Biochemist: The target is an integral membrane protein from Saitozyma, possibly just one domain of it: MAPISASPLLIYASGAVSCLPIALGINALIRPSSPLELLGWPIPTDPYGKKLALNLMRVYGGRNIALGLSMAIPAYFGHRKALGWMVLGSSVVAIVDGFVSRDVIGGGEWGHWGILPITMALGAALVGLFD

The starting design is a 68-residue minibinder: SSSSSVKSLRRRLRSAPPLLRFLIFLFYFVTDPDVAKAFLEEAKKNGGDDEDEEEFVSFIRFLIFYFA

A model of the two together, with the target as the first chain:
Amino acid sequence: MAPISASPLLIYASGAVSCLPIALGINALIRPSSPLELLGWPIPTDPYGKKLALNLMRVYGGRNIALGLSMAIPAYFGHRKALGWMVLGSSVVAIVDGFVSRDVIGGGEWGHWGILPITMALGAALVGLFD
Amino acid sequence: SSSSSVKSLRRRLRSAPPLLRFLIFLFYFVTDPDVAKAFLEEAKKNGGDDEDEEEFVSFIRFLIFYFA
Repeated sequence: MAPISASPLLIYASGAVSCLPIALGINALIRPSSPLELLGWPIPTDPYGKKLALNLMRVYGGRNIALGLSMAIPAYFGHRKALGWMVLGSSVVAIVDGFVSRDVIGGGEWGHWGILPITMALGAALVGLFD
Repeated sequence: SSSSSVKSLRRRLRSAPPLLRFLIFLFYFVTDPDVAKAFLEEAKKNGGDDEDEEEFVSFIRFLIFYFA
């Protein structure tokens, strides 16, 4: 009988979803103010603070591309357990971002955390937890 | 430049199958992020007019913030 972890649908869904952090990363590299606006975080008005914040967003963009590739590549080659563990590991991003959002703007954490049950279930399914 | 371009994006998304909608949106997000962002803001204001659009936008926003 075919285990749930071998489902092509789960692999294809994860691969398609992995394109989103790549897109966010490219957006941040091209227009580093965009992720700050998206998050609702203030952009500093002083020249030094603004330069630092925008360049931190460029660094953030590179990391988003790497994260997306860390899932897209195993999805492309059909390495479902590696894909599953990378999906589970991606939850660190959302968890940290929720706490940081709390600190920066006094809220918004549930926007980052809200889909965690779904992403964790997907990752668990891919690694074979439900087989 | 955003209003007529946003209407064009909305039309393409409505005419596309669900899987292709996601890919079309990501293509715009990479190639013309101002249009993609304007689409999300307009869908937020006009919520309830198109149930399929509302579901798609809600899903995309959750994924964006998961990775953002």

Where do they meet?

Structural biologist: On a largely helical, nonpolar site. Binder helix 2 lies along the target from Ala16 to Asn27, helix 3 meets target Arg31, Ser34 and Glu37, and helix 4 reaches toward target Met71, Ser90 and Ile115. Every structure and outcome here is computed, not measured.

Biochemist: What happens with K37R/L63N?

Structural biologist: It ranks far worse, with no reliable binding pose. Binder Lys37 forms a salt bridge with target Glu37, and binder Leu63 rests on target Val17, Leu20 and Ile115. Arginine keeps the charge, so polar asparagine among nonpolar groups is the likelier culprit, though neither is tried alone.

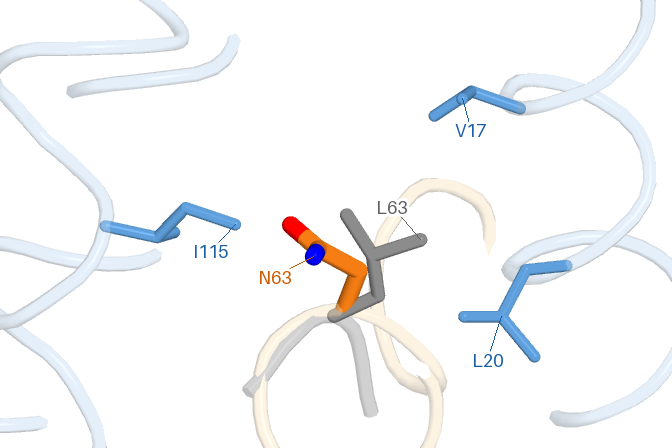
L63N overlaid on the earlier pose near target Val17, Leu20 and Ile115, with the old side chain gray, the new orange and target residues blue. Dashes in these pictures mark polar contacts in a single prediction; the discussion ignores those that don't recur across predictions.

Biochemist: And F29H?

Structural biologist: Predicted binding is sharply reduced, and the binder has no dependable placement. Its Phe29 covers target Ala23, Leu24 and Asn27, a patch that a smaller, more polar ring probably covers poorly.

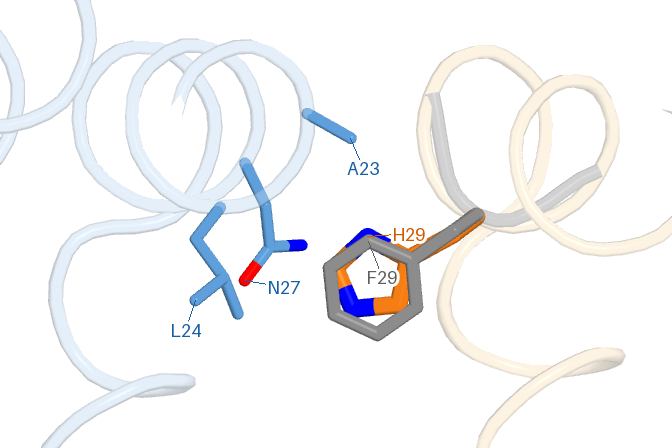
F29H overlaid on the earlier pose, beside target Ala23, Leu24 and Asn27.

Biochemist: How does L26F/L63A fare?

Structural biologist: It ranks worse, and the pose is uncertain. Binder Leu26 sits against target Cys19 and Leu20, where phenylalanine may fit badly. Alanine at 63 would also offer less nonpolar surface, so either could be responsible.

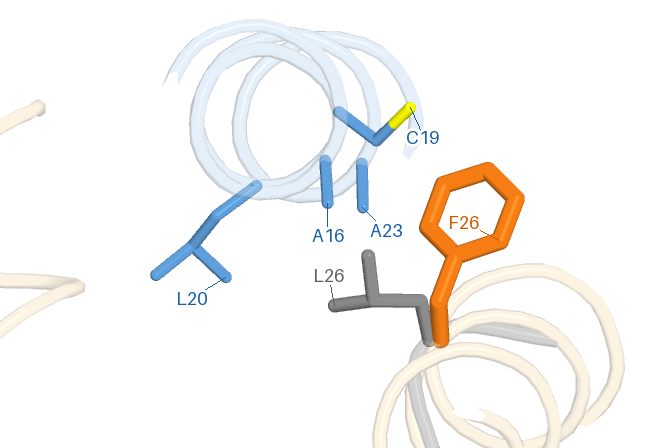
L26F overlaid on the earlier pose, near target Cys19, Leu20 and Ala23.

Biochemist: What about F65H?

Structural biologist: We expect a weaker binder, with no convincing pose. Binder Phe65 touches target Leu39 and His112, and its backbone hydrogen-bonds to His112. Histidine could in principle keep that bond, so its ring may simply suit these surroundings less well.

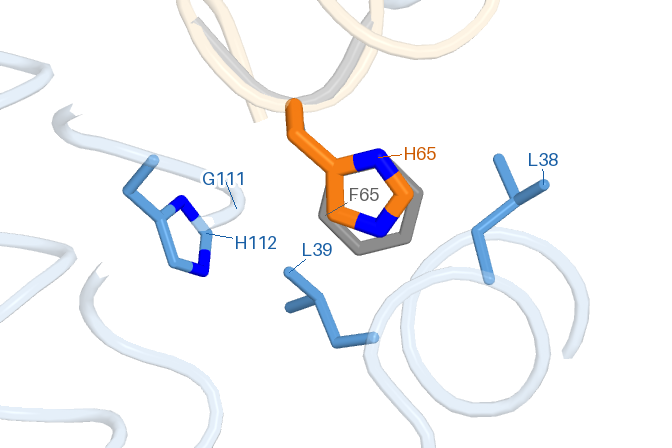
F65H with target Leu38, Leu39, Gly111 and His112.

Biochemist: And F22M/L26H?

Structural biologist: Predicted binding is reduced, again without a clear pose. Binder Phe22 lies on target Ala16 and Val17. Flexible methionine may cover them less well, while histidine at 26 brings polarity toward target Leu20. Their effects can't be separated.

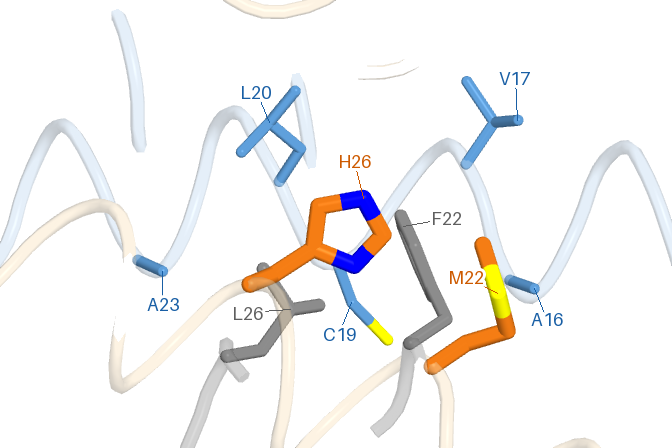
F22M/L26H with target Ala16, Val17, Cys19 and Leu20.

Biochemist: What does F29W do?

Structural biologist: It ranks better and becomes the current lead. Binder Trp29 keeps target Leu24 and Asn27, gives up Ala23 and reaches Leu38. Taken with the histidine result, this suggests a preference for a broad hydrophobic ring.

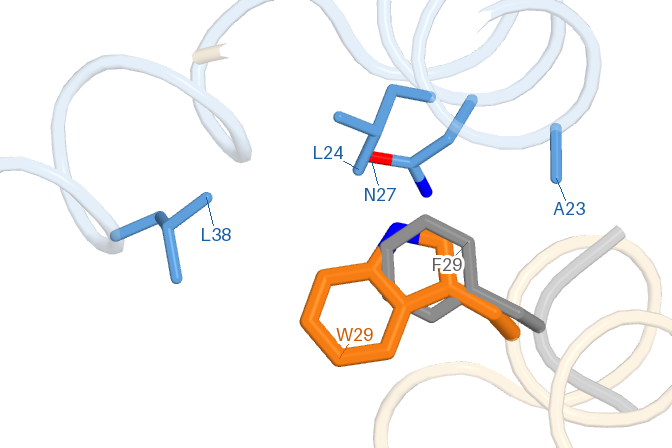
F29W with target Ala23, Leu24, Asn27 and Leu38.

Biochemist: What if we add P33N/F62P?

Structural biologist: Predicted binding is greatly improved, and both mutations join the current lead. Binder Pro33 only grazes target Asn27 and Arg31, whereas asparagine nestles against them and hydrogen-bonds to target Ser34. At 62, proline keeps target Ile115 but loses phenylalanine's contact with Gly114.

Nearby, the backbones of binder Val30 and Thr31 gain hydrogen bonds to target Arg31, and binder Lys37 gains one to the target's Ser34 backbone. Binder Asp34 loses its salt bridge to Arg31, Ile64 leaves target Leu38, and Phe65 stops packing against target His112. The new polar network plausibly outweighs the losses, but neither mutation can take sole credit.

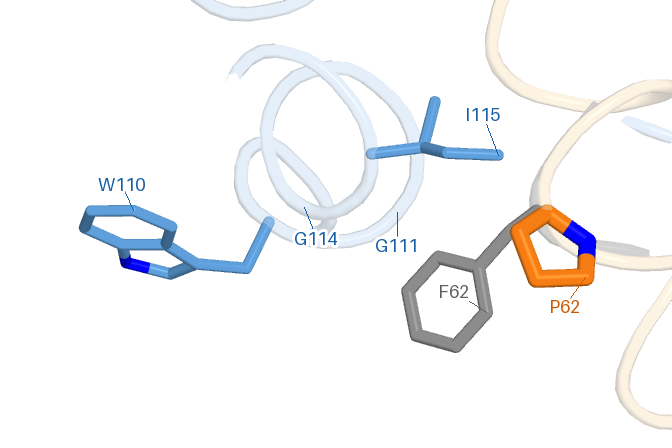
F62P with target Trp110, Gly111, Gly114 and Ile115.

Biochemist: How about I60L?

Structural biologist: Predicted binding is essentially unchanged, so isoleucine stays. The side chains are similar, and neither touches the target consistently.

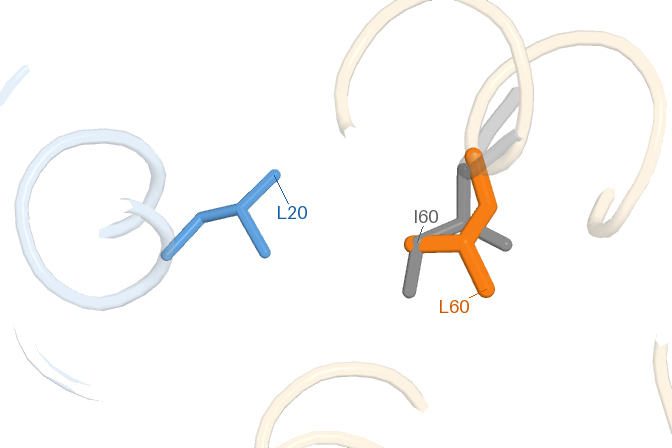
I60L near target Leu20.

Biochemist: And P62A?

Structural biologist: It ranks about level with the current lead, which keeps proline. Both residues touch target Ile115, so proline's rigid ring seems unnecessary.

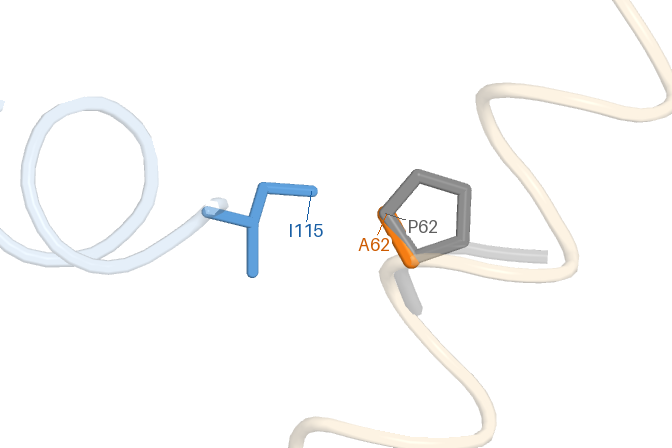
P62A beside target Ile115.

Biochemist: What comes of F22K/L26Y?

Structural biologist: A much weaker binder is expected, with no trustworthy pose. Lysine would bring charge to target Ala16 and Val17. Tyrosine would put a large ring and a hydroxyl where binder Leu26 now meets target Cys19, Leu20 and Ala23. Either could upset this nonpolar strip.

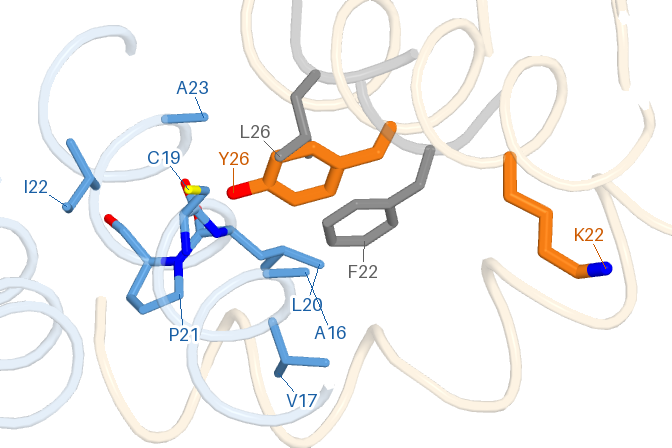
F22K/L26Y overlaid on the earlier pose, near target Ala16, Val17, Cys19, Leu20 and Ala23.

Biochemist: And L23F/F65Q?

Structural biologist: Predicted binding is improved, making this the current lead. Binder Leu23 has no lasting contact, but phenylalanine reaches target Ala16 and Cys19. Binder Gln65 gives up Phe65's packing on target Leu38 and Leu39, keeping Gly111 and the backbone bond to His112. Binder Ile64 and Ala68 now touch target Leu38, Ile60 meets target Leu20, and Pro62 leaves target Ile115.

Added nonpolar coverage may explain the gain. Position 65 evidently needn't be aromatic in this setting, but we can't tell whether glutamine helps or is merely tolerated.

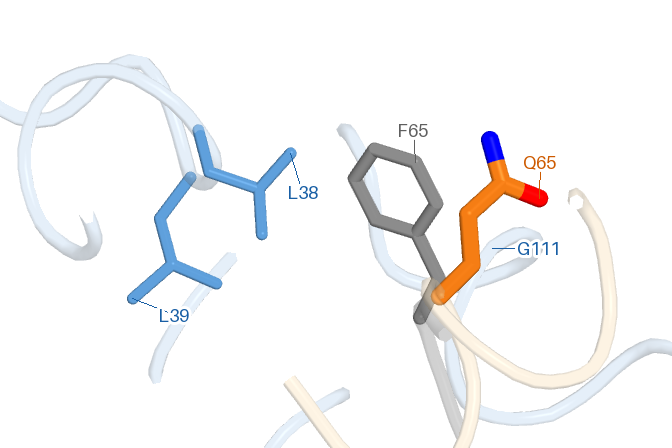
F65Q with target Leu38, Leu39 and Gly111.

Biochemist: What does S8E change?

Structural biologist: The ranking hardly moves, and serine is kept. This position in binder helix 1 makes no persistent target contact with or without the charge.

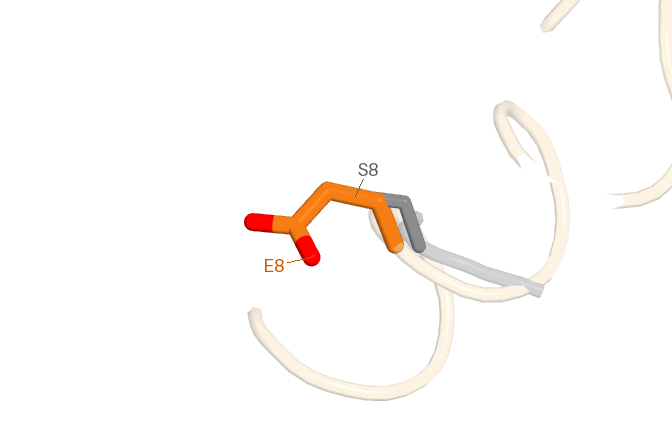
S8E, with no target residue close enough to draw.

Biochemist: And P17S?

Structural biologist: Predicted binding is about the same, so proline remains. Neither residue in this binder loop engages the target steadily.

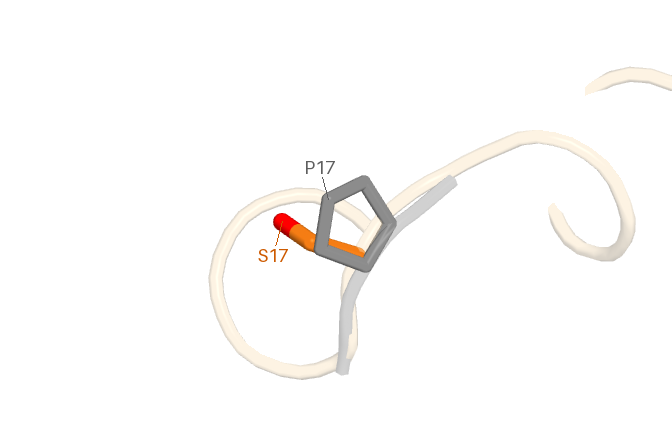
P17S, with no target residue within drawing range.

Biochemist: How does the round with F23I/F67W go?

Structural biologist: It ranks far worse. Binder Ile23 loses the hold on target Ala16 and Cys19. Binder Trp67 keeps Phe67's contacts with target Leu20, Pro21, Leu67 and Met71 and adds Val17 and Ser90, but loses the backbone bond to target Asn64.

Binder Val30, Thr31 and Asn33 also let go of target Arg31. The salt bridge from binder Asp34 returns, and backbone bonds form from binder Trp29 to target Asn27 and binder Tyr66 to target Gly111, apparently without compensating. The larger ring may shift the binder, though the loss at 23 could matter as much.

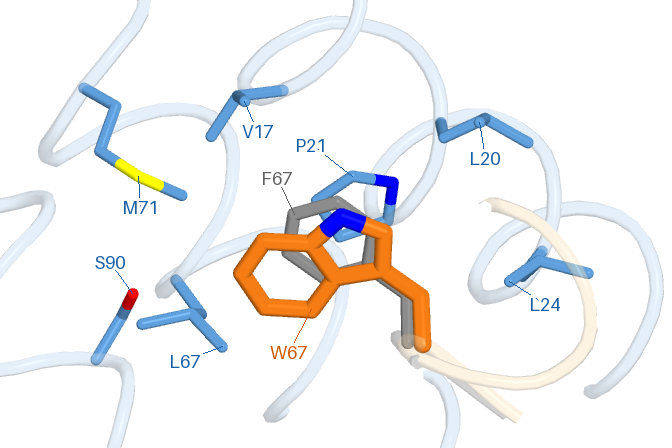
F67W with target Val17, Leu20, Pro21, Leu67, Met71 and Ser90.

Biochemist: What about V30P/I60V?

Structural biologist: Predicted binding is greatly reduced, leaving the pose unresolved. Binder Val30 touches target Ala23 and Ile26, besides its backbone bond to Arg31. Proline lacks an amide hydrogen and could distort binder helix 2, while the shorter valine at 60 may miss target Leu20. I suspect proline more, but that is inference.

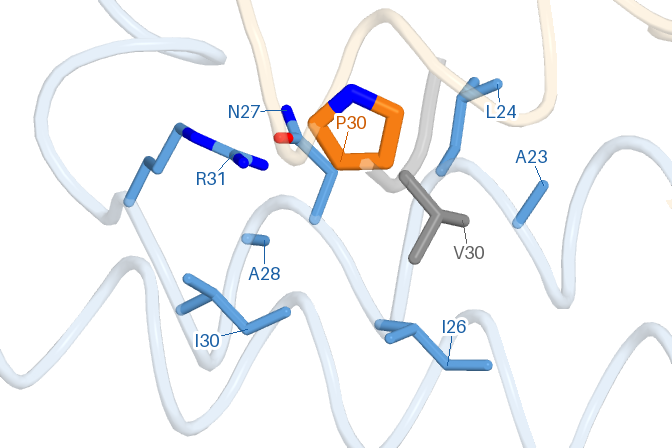
V30P overlaid on the earlier pose, near target Ala23, Ile26 and Arg31.

Biochemist: And K37R/Y66N?

Structural biologist: This is expected to be a far weaker binder, and no credible pose emerges. Binder Tyr66 lies against target Ala94, Ile115 and Leu116 and hydrogen-bonds to Ser90, Thr119 and the Ser91 backbone. Asparagine is probably too short to do both jobs. However, arginine might disturb binder Lys37's bonds to target Ser34 and Glu37, and both variants containing it rank far worse.

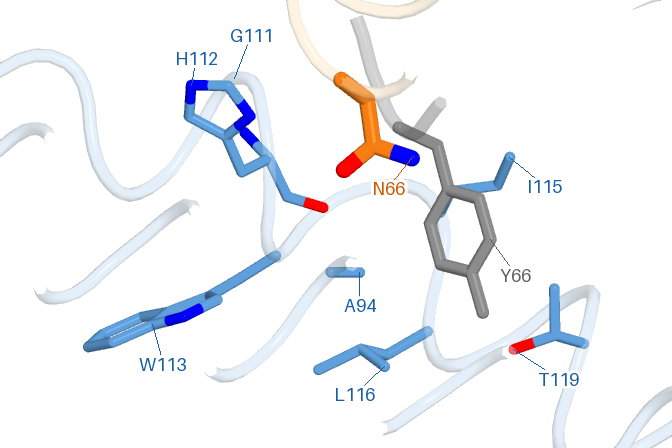
Y66N with target Ala94, Ile115, Leu116 and Thr119.

Biochemist: Which design is best overall?

Structural biologist: The one carrying L23F/F29W/P33N/F62P/F65Q. It ranks far better than the start and has a confidently predicted interface: SSSSSVKSLRRRLRSAPPLLRFFIFLFYWVTDNDVAKAFLEEAKKNGGDDEDEEEFVSFIRPLIQYFA

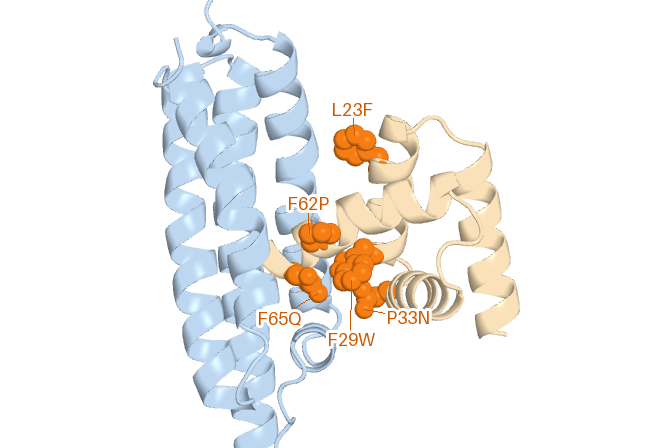
The final complex, with the target pale blue, the binder pale orange and side chains that differ from the start as orange spheres.

Biochemist: So what does this target want from a binder?

Structural biologist: The predictions favor hydrophobic coverage of the target's Ala16 to Leu24 stretch, using binder Phe22, Phe23, Leu26, Val30 and Leu63, with a broad Trp29 reaching target Leu38. At the polar edge, they favor binder Asn33 and Lys37 facing target Ser34 and Glu37, plus backbone bonds from binder positions 30 and 31 to target Arg31. Binder Tyr66 supplies both a ring and hydrogen bonding, beside Phe67 in a mostly nonpolar pocket. Binder positions 8 and 17 tolerate the swaps tried, 62 takes proline or alanine, and 65 can be glutamine.

They disfavor histidine at binder positions 29 and 65. Less certainly, because these come paired with other mutations, they argue against polar groups at 22, 26 or 63, rings at 26, proline at 30, arginine at 37, shortening Tyr66 and enlarging Phe67.